Shaping a minibinder against PyrR

A phenylalanine, set just after a pair of aspartates in a long loop, marks this site on the bifunctional protein PyrR from Pseudomonas savastanoi pv. phaseolicola. The binder is a helical miniprotein of 78 residues. All structures and binding effects here are computed predictions, not measurements.

Target sequence: MSLPDPAELIRQMATDLNAHLSKRGISDPRFIGIRTGGVWVAQALLKALNNPAPLGTLDVSFYRDDFSQNGLHPQVRPSDLPFEIEGQHLVLIDDVLMSGRTVRAALNELFDYGRPASVTLVCLLDLDAGELPIRPNVVGATLSLAPDERIKLSGPEPLALELQDLSTAL

Starting binder: QKLTFKERMYAHQAKKYVAEASRYLRELREKIAEGTYTNSQILFVHLLLKEILKYFPDVKELKDLMAEIEEIVKEYLR

Computed backbone of the complex, before any changes:
Amino acid sequence: MSLPDPAELIRQMATDLNAHLSKRGISDPRFIGIRTGGVWVAQALLKALNNPAPLGTLDVSFYRDDFSQNGLHPQVRPSDLPFEIEGQHLVLIDDVLMSGRTVRAALNELFDYGRPASVTLVCLLDLDAGELPIRPNVVGATLSLAPDERIKLSGPEPLALELQDLSTAL
Amino acid sequence: QKLTFKERMYAHQAKKYVAEASRYLRELREKIAEGTYTNSQILFVHLLLKEILKYFPDVKELKDLMAEIEEIVKEYLR
């Protein structure tokens, strides 16, 4: 399978996001990336939008598995929101939407800080493997993977997609 | 008097890290009691608290948890 180029997808997403926000009368959205790949996508998206707005970051790693997945190198990168959440129009950005569990965790975190007026979900990839009724408002590409396949975004420069076969992973 | 957004965010995040570190310590103590623990598990919890404390150095609960894992390192690291 030929994987799409993230840079090309992000240029398309910037156009689609502008249209989405304009249609809804949103002129001053707040941008938030989900660590780590969502932050990379958000940075590239803001560049494509020529938008100097500050970027918030969310760390939702504590909603994931622990000992077996992290090995001996725990990553602690606390969330950093340079703007209040209450009453704001948010653009929440992730790299790969799979089950929807990561986005749900991010929403829970944001709503602990305040009640936004709206949340626009943007993702680079939608795997349409959702266990939850969570769909992006703006998406780079929708892909279907085999059950033993995973896809990973590497970056920040260059952004690249890598297909991983779990049946042969060590 | 009134907490700023940044102070509320700090307090909220500290509370979440206290809860998560406490969960890892509880799980580790269960494995120690069963005799099924590994050095990697002890070291992971120790490193996790060291990393958390870089961001939240003044949180008493985190300092208490750090003292707890340091005693575990001293007694059980093989």
């Amino acid at each position: 399978m030929s994987l799409p180029d993230p840079a090309e997808l992000i240029r398309q997403m910037a156009t689609d996001l502008n249209a989405h926000l304009s249609k809804r009368g949103i002129s001053d959205p707040r941008f938030i990336g989900i660590r780590t790949g969502g932050v990379w996508v958000a940075q590239a998206l803001l560049k494509a939008l020529n938008n100097p707005a500050p970027l918030g970051t969310l760390d939702v790693s504590f909603y994931r598995d622990d000992f077996s997945q992290n090995g001996l190198h725990p990553q602690v990168r606390p969330s950093d929101l340079p703007f209040e959440i209450e009453g704001q129009h948010l653009v929440l950005i992730d790299d790969v939407l799979m089950s929807g569990r990561t986005v749900r965790a991010a929403l829970n975190e944001l709503f602990d800080y305040g009640r936004p007026a709206s949340v626009t979900l943007v993702c680079l990839l939608d795997l349409d493997a959702g266990e939850l009724p969570i769909r992006p408002n703006v998406v780079g590409a929708t892909l279907s993977l085999a059950p033993d396949e995973r896809i990973k975004l590497s970056g920040p420069e260059p952004l690249a997609l890598e297909l991983q076969d779990l049946s042969t992973a060590l | 008097q009134k907490l700023t957004f940044k102070e509320r965010m700090y307090a909220h995040q500290a509370k979440k890290y206290v809860a998560e570190a406490s969960r890892y310590l509880r799980e580790l103590r269960e494995k120690i009691a069963e005799g099924t623990y590994t050095n990697s598990q002890i070291l992971f919890v120790h490193l996790l608290l060291k990393e958390i404390l870089k961001y939240f150095p003044d949180v008493k609960e985190l300092k208490d948890l750090m003292a707890e894992i340091e005693e575990i390192v001293k007694e059980y690291l093989r």

Each step mutates the template, meaning the best design so far. Residues belong to the binder unless marked as the target's.

Step 1. Would Q13N, in helix 1, hurt the binder's grip? Result: No, predicted binding improves slightly. Asparagine keeps glutamine's hydrogen bond to the backbone of target S79 and also rests against target P78. The shorter amide may let the helix sit closer, as K16 now bonds to the backbone of target D59. Q13N enters the template.

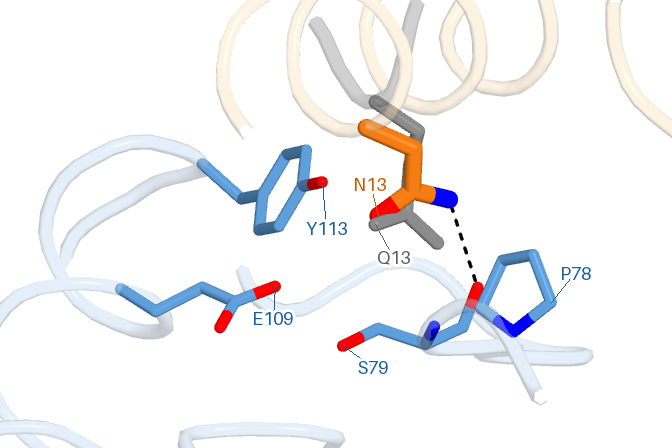
Q13N, with the old side chain gray, the new one orange, and target P78, S79, E109 and Y113 blue. In every panel, a dashed line is a polar contact in that particular model; the text counts only contacts that most of the models share.

Step 2. Should I expect F44Y, in helix 2, to leave binding intact or change it? Result: Predicted binding stays intact, and the template is unchanged. The ring, now carrying a hydroxyl, still meets target P74 but leaves target Q69. A new salt bridge from E20 to target R64 brings no net benefit.

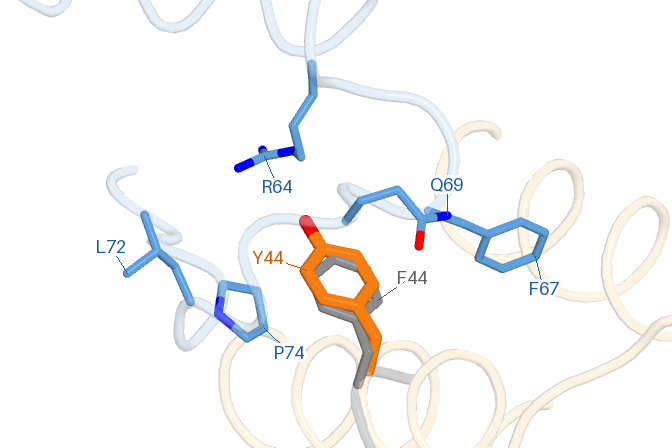
F44Y with target R64, F67, Q69, L72 and P74.

Step 3. Do R29E in helix 1 and S40E, F44Y and E51Q in helix 2 improve binding? Result: No, predicted binding is far worse, and the set is dropped. The binder cannot be placed reliably, so its new contacts are unknown. Previously, R29 had no lasting contact and S40 only grazed target L72. Added glutamates might be repelled by this acidic site, but no mutation can be singled out.

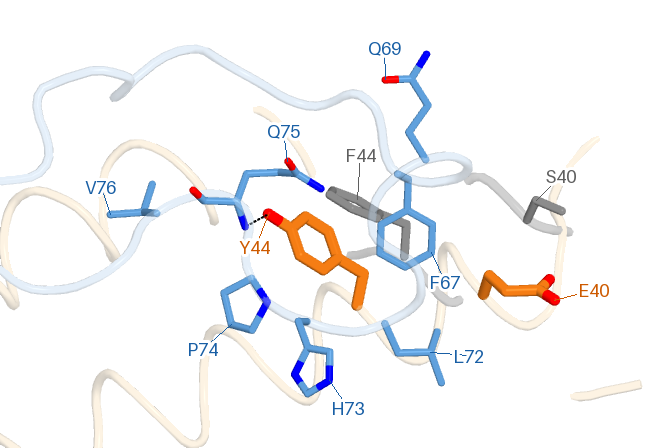
F44Y and S40E with target F67, Q69, L72 and P74.

Step 4. Would you tell me whether E27K, Q41H and Y55K are predicted to improve on the template? Result: No, they come out roughly equal and are not kept. Positions 27 and 41, on neighboring helices, still touch target F67. Lysine 55 lies against target V76 and P78, probably using its hydrocarbon stem, but lacks tyrosine's hydrogen bond to the target backbone.

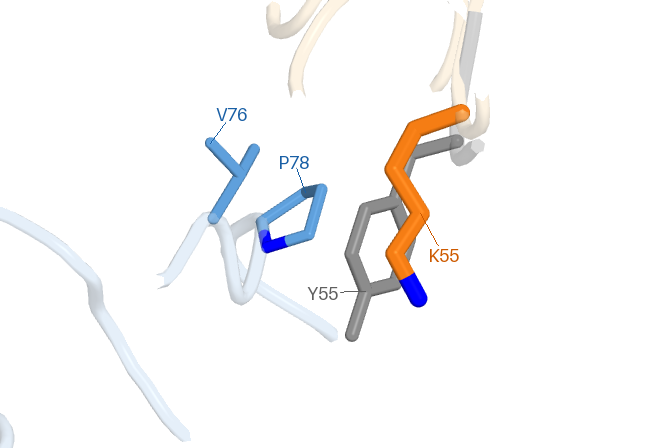
Y55K with target V76 and P78.

Step 5. How would F5R, N13T, K16H and Q41M change the interaction? Result: They are predicted to weaken it greatly, so the template stands. In helix 1, charged arginine loses phenylalanine's contact with target Y113, threonine bonds to target Y113 instead of S79, and histidine gives up the salt bridge to target E109. Methionine still meets target F67. Any of the losses could contribute.

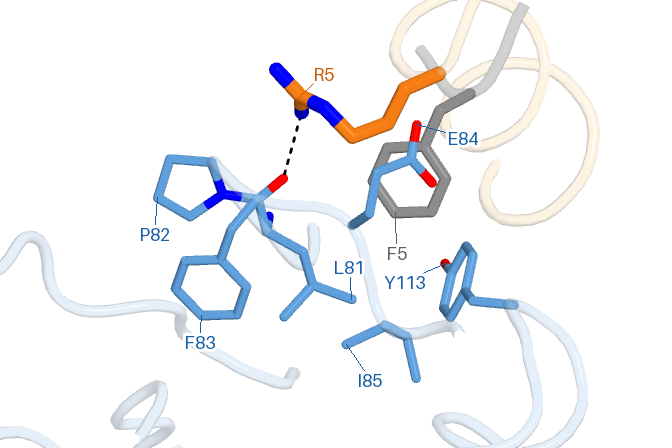
F5R with target L81, P82, F83, E84 and Y113.

Step 6. Is it true, as my colleague thinks, that N13Q, S40K, Q41D and E51Q weaken binding? Result: No, predicted binding is comparable, and the template stays. Glutamine 13 keeps the bond to target S79. In helix 2, K40 reaches target L72, D41 leaves target F67, and Q51 hydrogen-bonds to the backbone of target P74 and V76. Gains and losses may cancel.

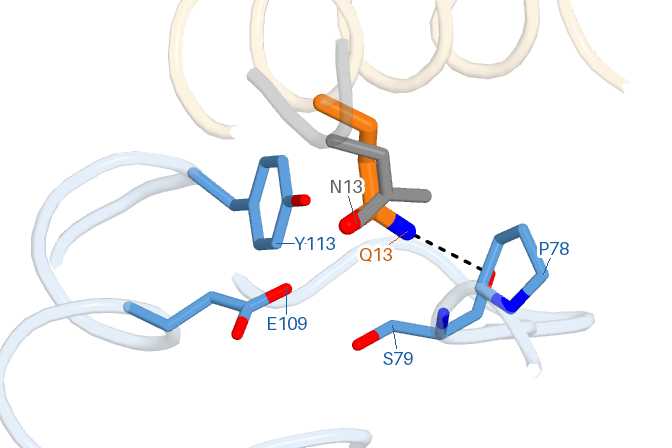
N13Q with target P78, S79, E109 and Y113.

Step 7. Would E20Q, F44Y, E51Q and L62A hurt the grip? Result: No, they are predicted to improve it, and all four join the template. Q51 bonds to the backbone of target P74 and V76; its amide can donate hydrogen bonds, unlike charged glutamate. Y44 lies along target L72, H73 and P74, Q20 stays against target F62, and position 62 in helix 3 remains off the interface. F44Y alone was neutral, so the gain probably needs one or more of the others.

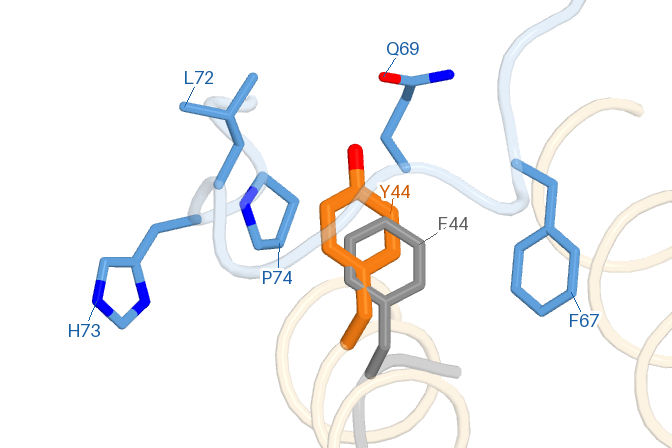
F44Y with target F67, Q69, L72, H73 and P74.

Step 8. Should I expect H12R, in helix 1, to preserve binding or change it? Result: It should preserve it, and the template keeps histidine. Arginine forms salt bridges with target E109 and D112, but K16 loses its own to target E109. One positive side chain may simply be replacing another.

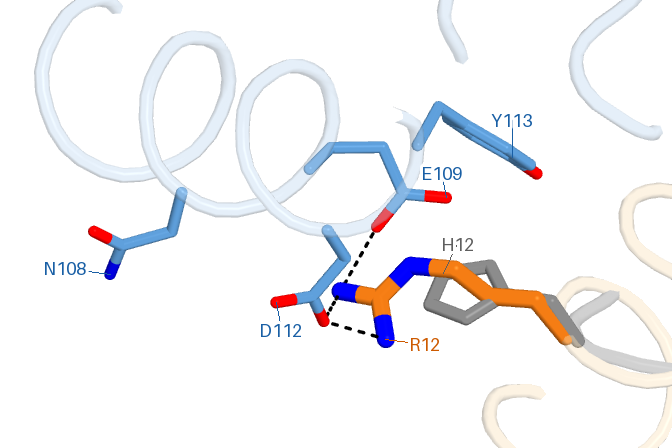
H12R with target N108, E109, D112 and Y113.

Step 9. Do L47Y and L48F in helix 2, with F56W in the following loop, improve binding? Result: No, predicted binding worsens, and none is kept. The larger side chains retain their contacts, and F48 and W56 also reach target V76. However, R23 loses its bonds to the backbone of target F62 and R64, and H12 its bond to target E109. The combined bulk may shift the binder.

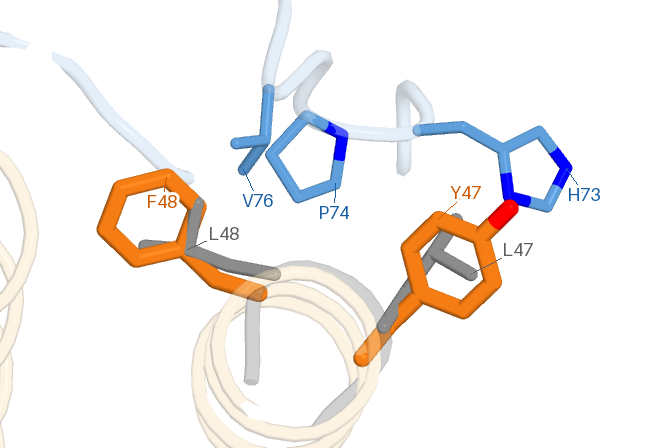
L47Y and L48F with target H73, P74 and V76.

Step 10. Could you say whether Y17Q, L28W and L48F are predicted to beat the template? Result: No, they are a large setback and are discarded. Y17, in helix 1, bonds to target D59 and nestles among target F62, V76 and P78; glutamine keeps only the valine contact. W28 loses leucine's contact with target F67, while F48 adds target V76. Losing the tyrosine is a plausible cause, though it is not tested alone.

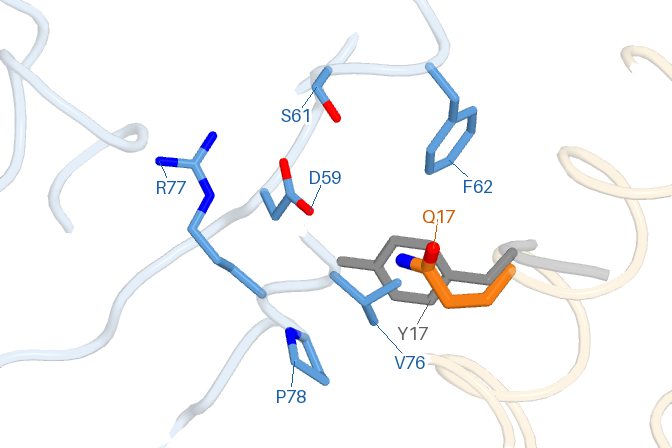
Y17Q with target D59, F62, V76 and P78.

Step 11. How would K16L, in helix 1, change the interaction? Result: Little change is predicted, and the template keeps lysine. Leucine still leans on target F62, but both the salt bridge and H12's hydrogen bond to target E109 disappear. These polar links apparently add little net strength.

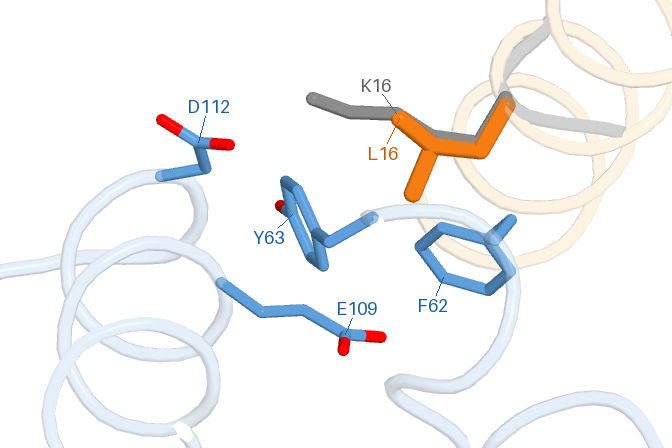
K16L with target F62, Y63, E109 and D112.

Step 12. My colleague suspects that L47T, K50T and Y55V, all in helix 2, weaken binding. Do they? Result: No, modelled binding is comparable, and the template stands. T47 keeps target P74 but loses target H73, while V55 keeps target P78 but loses target V76. Position 50 has no lasting contact either way. This edge seems to tolerate smaller side chains.

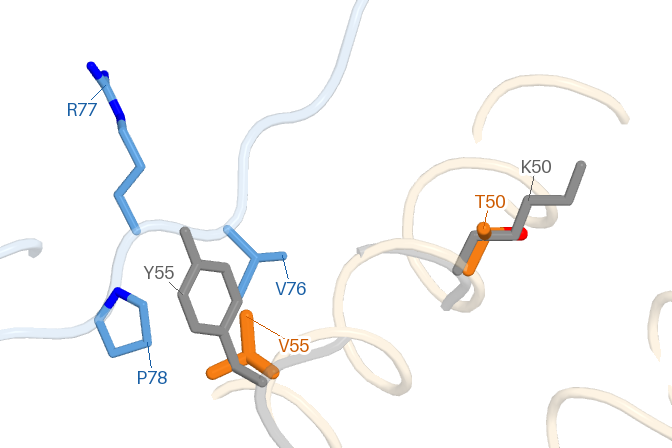
Y55V and K50T with target V76, R77 and P78.

Step 13. Would M9T, Y17L and R23I, all in helix 1, hurt the grip? Result: Yes, predicted binding falls sharply, and the set is dropped. T9 trades methionine's packing against target L81 and Y113 for a backbone hydrogen bond. L17, lacking ring and hydroxyl, loses target D59 and P78. I23 cannot make arginine's bonds to the target backbone. Suspicion again falls on position 17, though the others may share the cost.

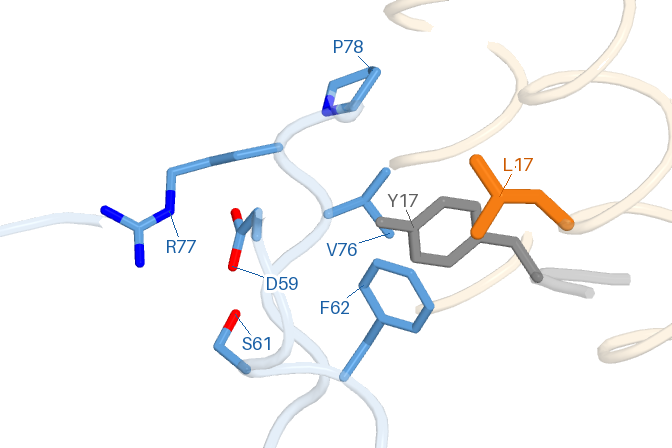
Y17L with target D59, F62, V76 and P78.

Step 14. Should I expect E30A, Y55H and K74A to leave binding intact or change it? Result: Expect a slight change for the better, and all three enter the template. H55 keeps tyrosine's contacts with target V76 and P78 and restores a hydrogen bond to that valine's backbone. This may explain the gain, but positions 30 and 74, off the interface in helices 1 and 3, could act indirectly.

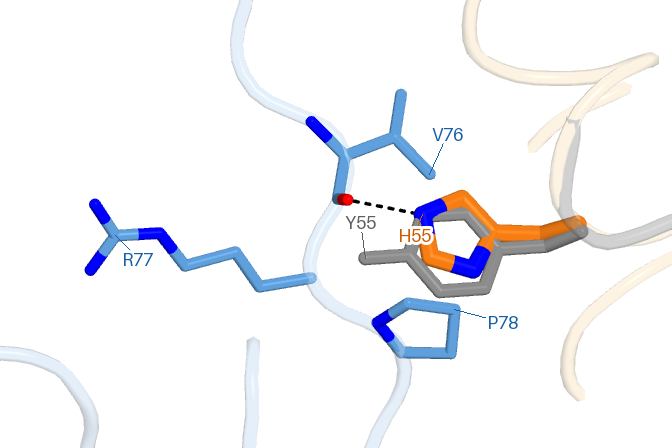
Y55H with target V76, R77 and P78.

Step 15. Does L48Y, in helix 2, improve binding? Result: No, it is predicted to be roughly neutral, so leucine stays. The ring extends from target P74 to target V76, but E27 and L28 lose touch with target F67, perhaps offsetting the extra packing.

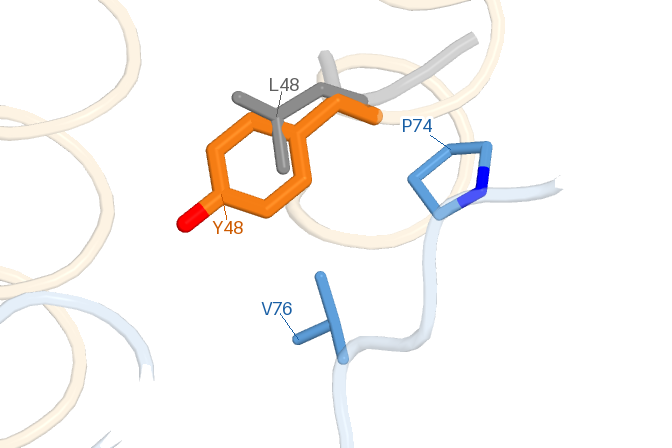
L48Y with target P74 and V76.

Step 16. Would you tell me whether F5I, early in helix 1, is predicted to be an improvement? Result: No, it is a setback, and phenylalanine stays. Its ring spans target L81, F83, E84 and Y113, whereas isoleucine reaches only the last. Being hydrophobic seems insufficient here without the ring's breadth.

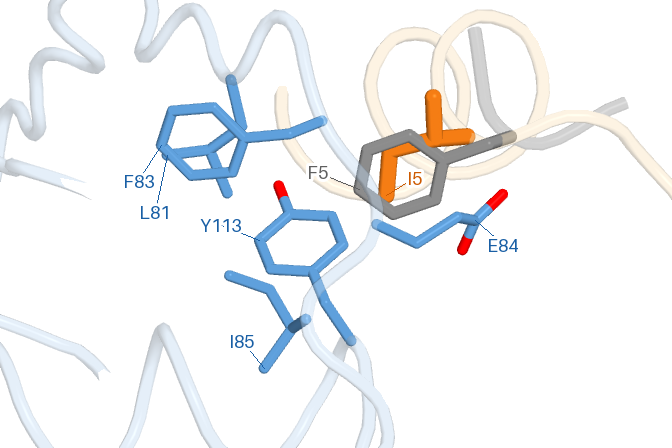
F5I with target L81, F83, E84 and Y113.

The best design comes from step 14 and is predicted to bind far better than the start. It carries Q13N, E20Q, E30A, F44Y, E51Q, Y55H, L62A and K74A.

Final binder: QKLTFKERMYAHNAKKYVAQASRYLRELRAKIAEGTYTNSQILYVHLLLKQILKHFPDVKEAKDLMAEIEEIVAEYLR

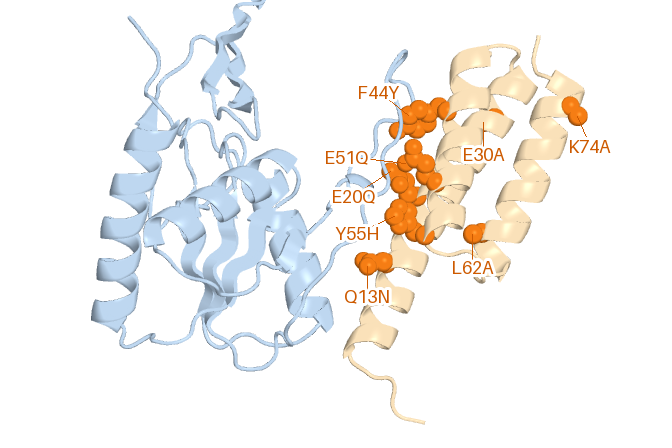
The final complex, with the target pale blue, the binder pale orange and side chains that differ from the start as orange spheres.

What does this target want from a binder? The predictions favor a broad aromatic ring at position 5, beside M9, against target L81 and Y113. They also favor tyrosine at 17, combining packing with a bond to target D59, though that evidence comes from grouped mutations. The target's loop offers backbone groups for hydrogen bonding, met in the best design by N13, R23, Q51 and H55. Largely hydrophobic side chains complete the interface, with Y24, L28 and V45 around target F67, and Y44, L47 and L48 around target P74.

Positions 12, 16, 48 and 55 appear tolerant, and extra salt bridges bring no reliable gain. The predictions disfavor losing the ring at 5 or 17, enlarging 47, 48 and 56 together, and, less certainly, adding glutamates at 29 and 40.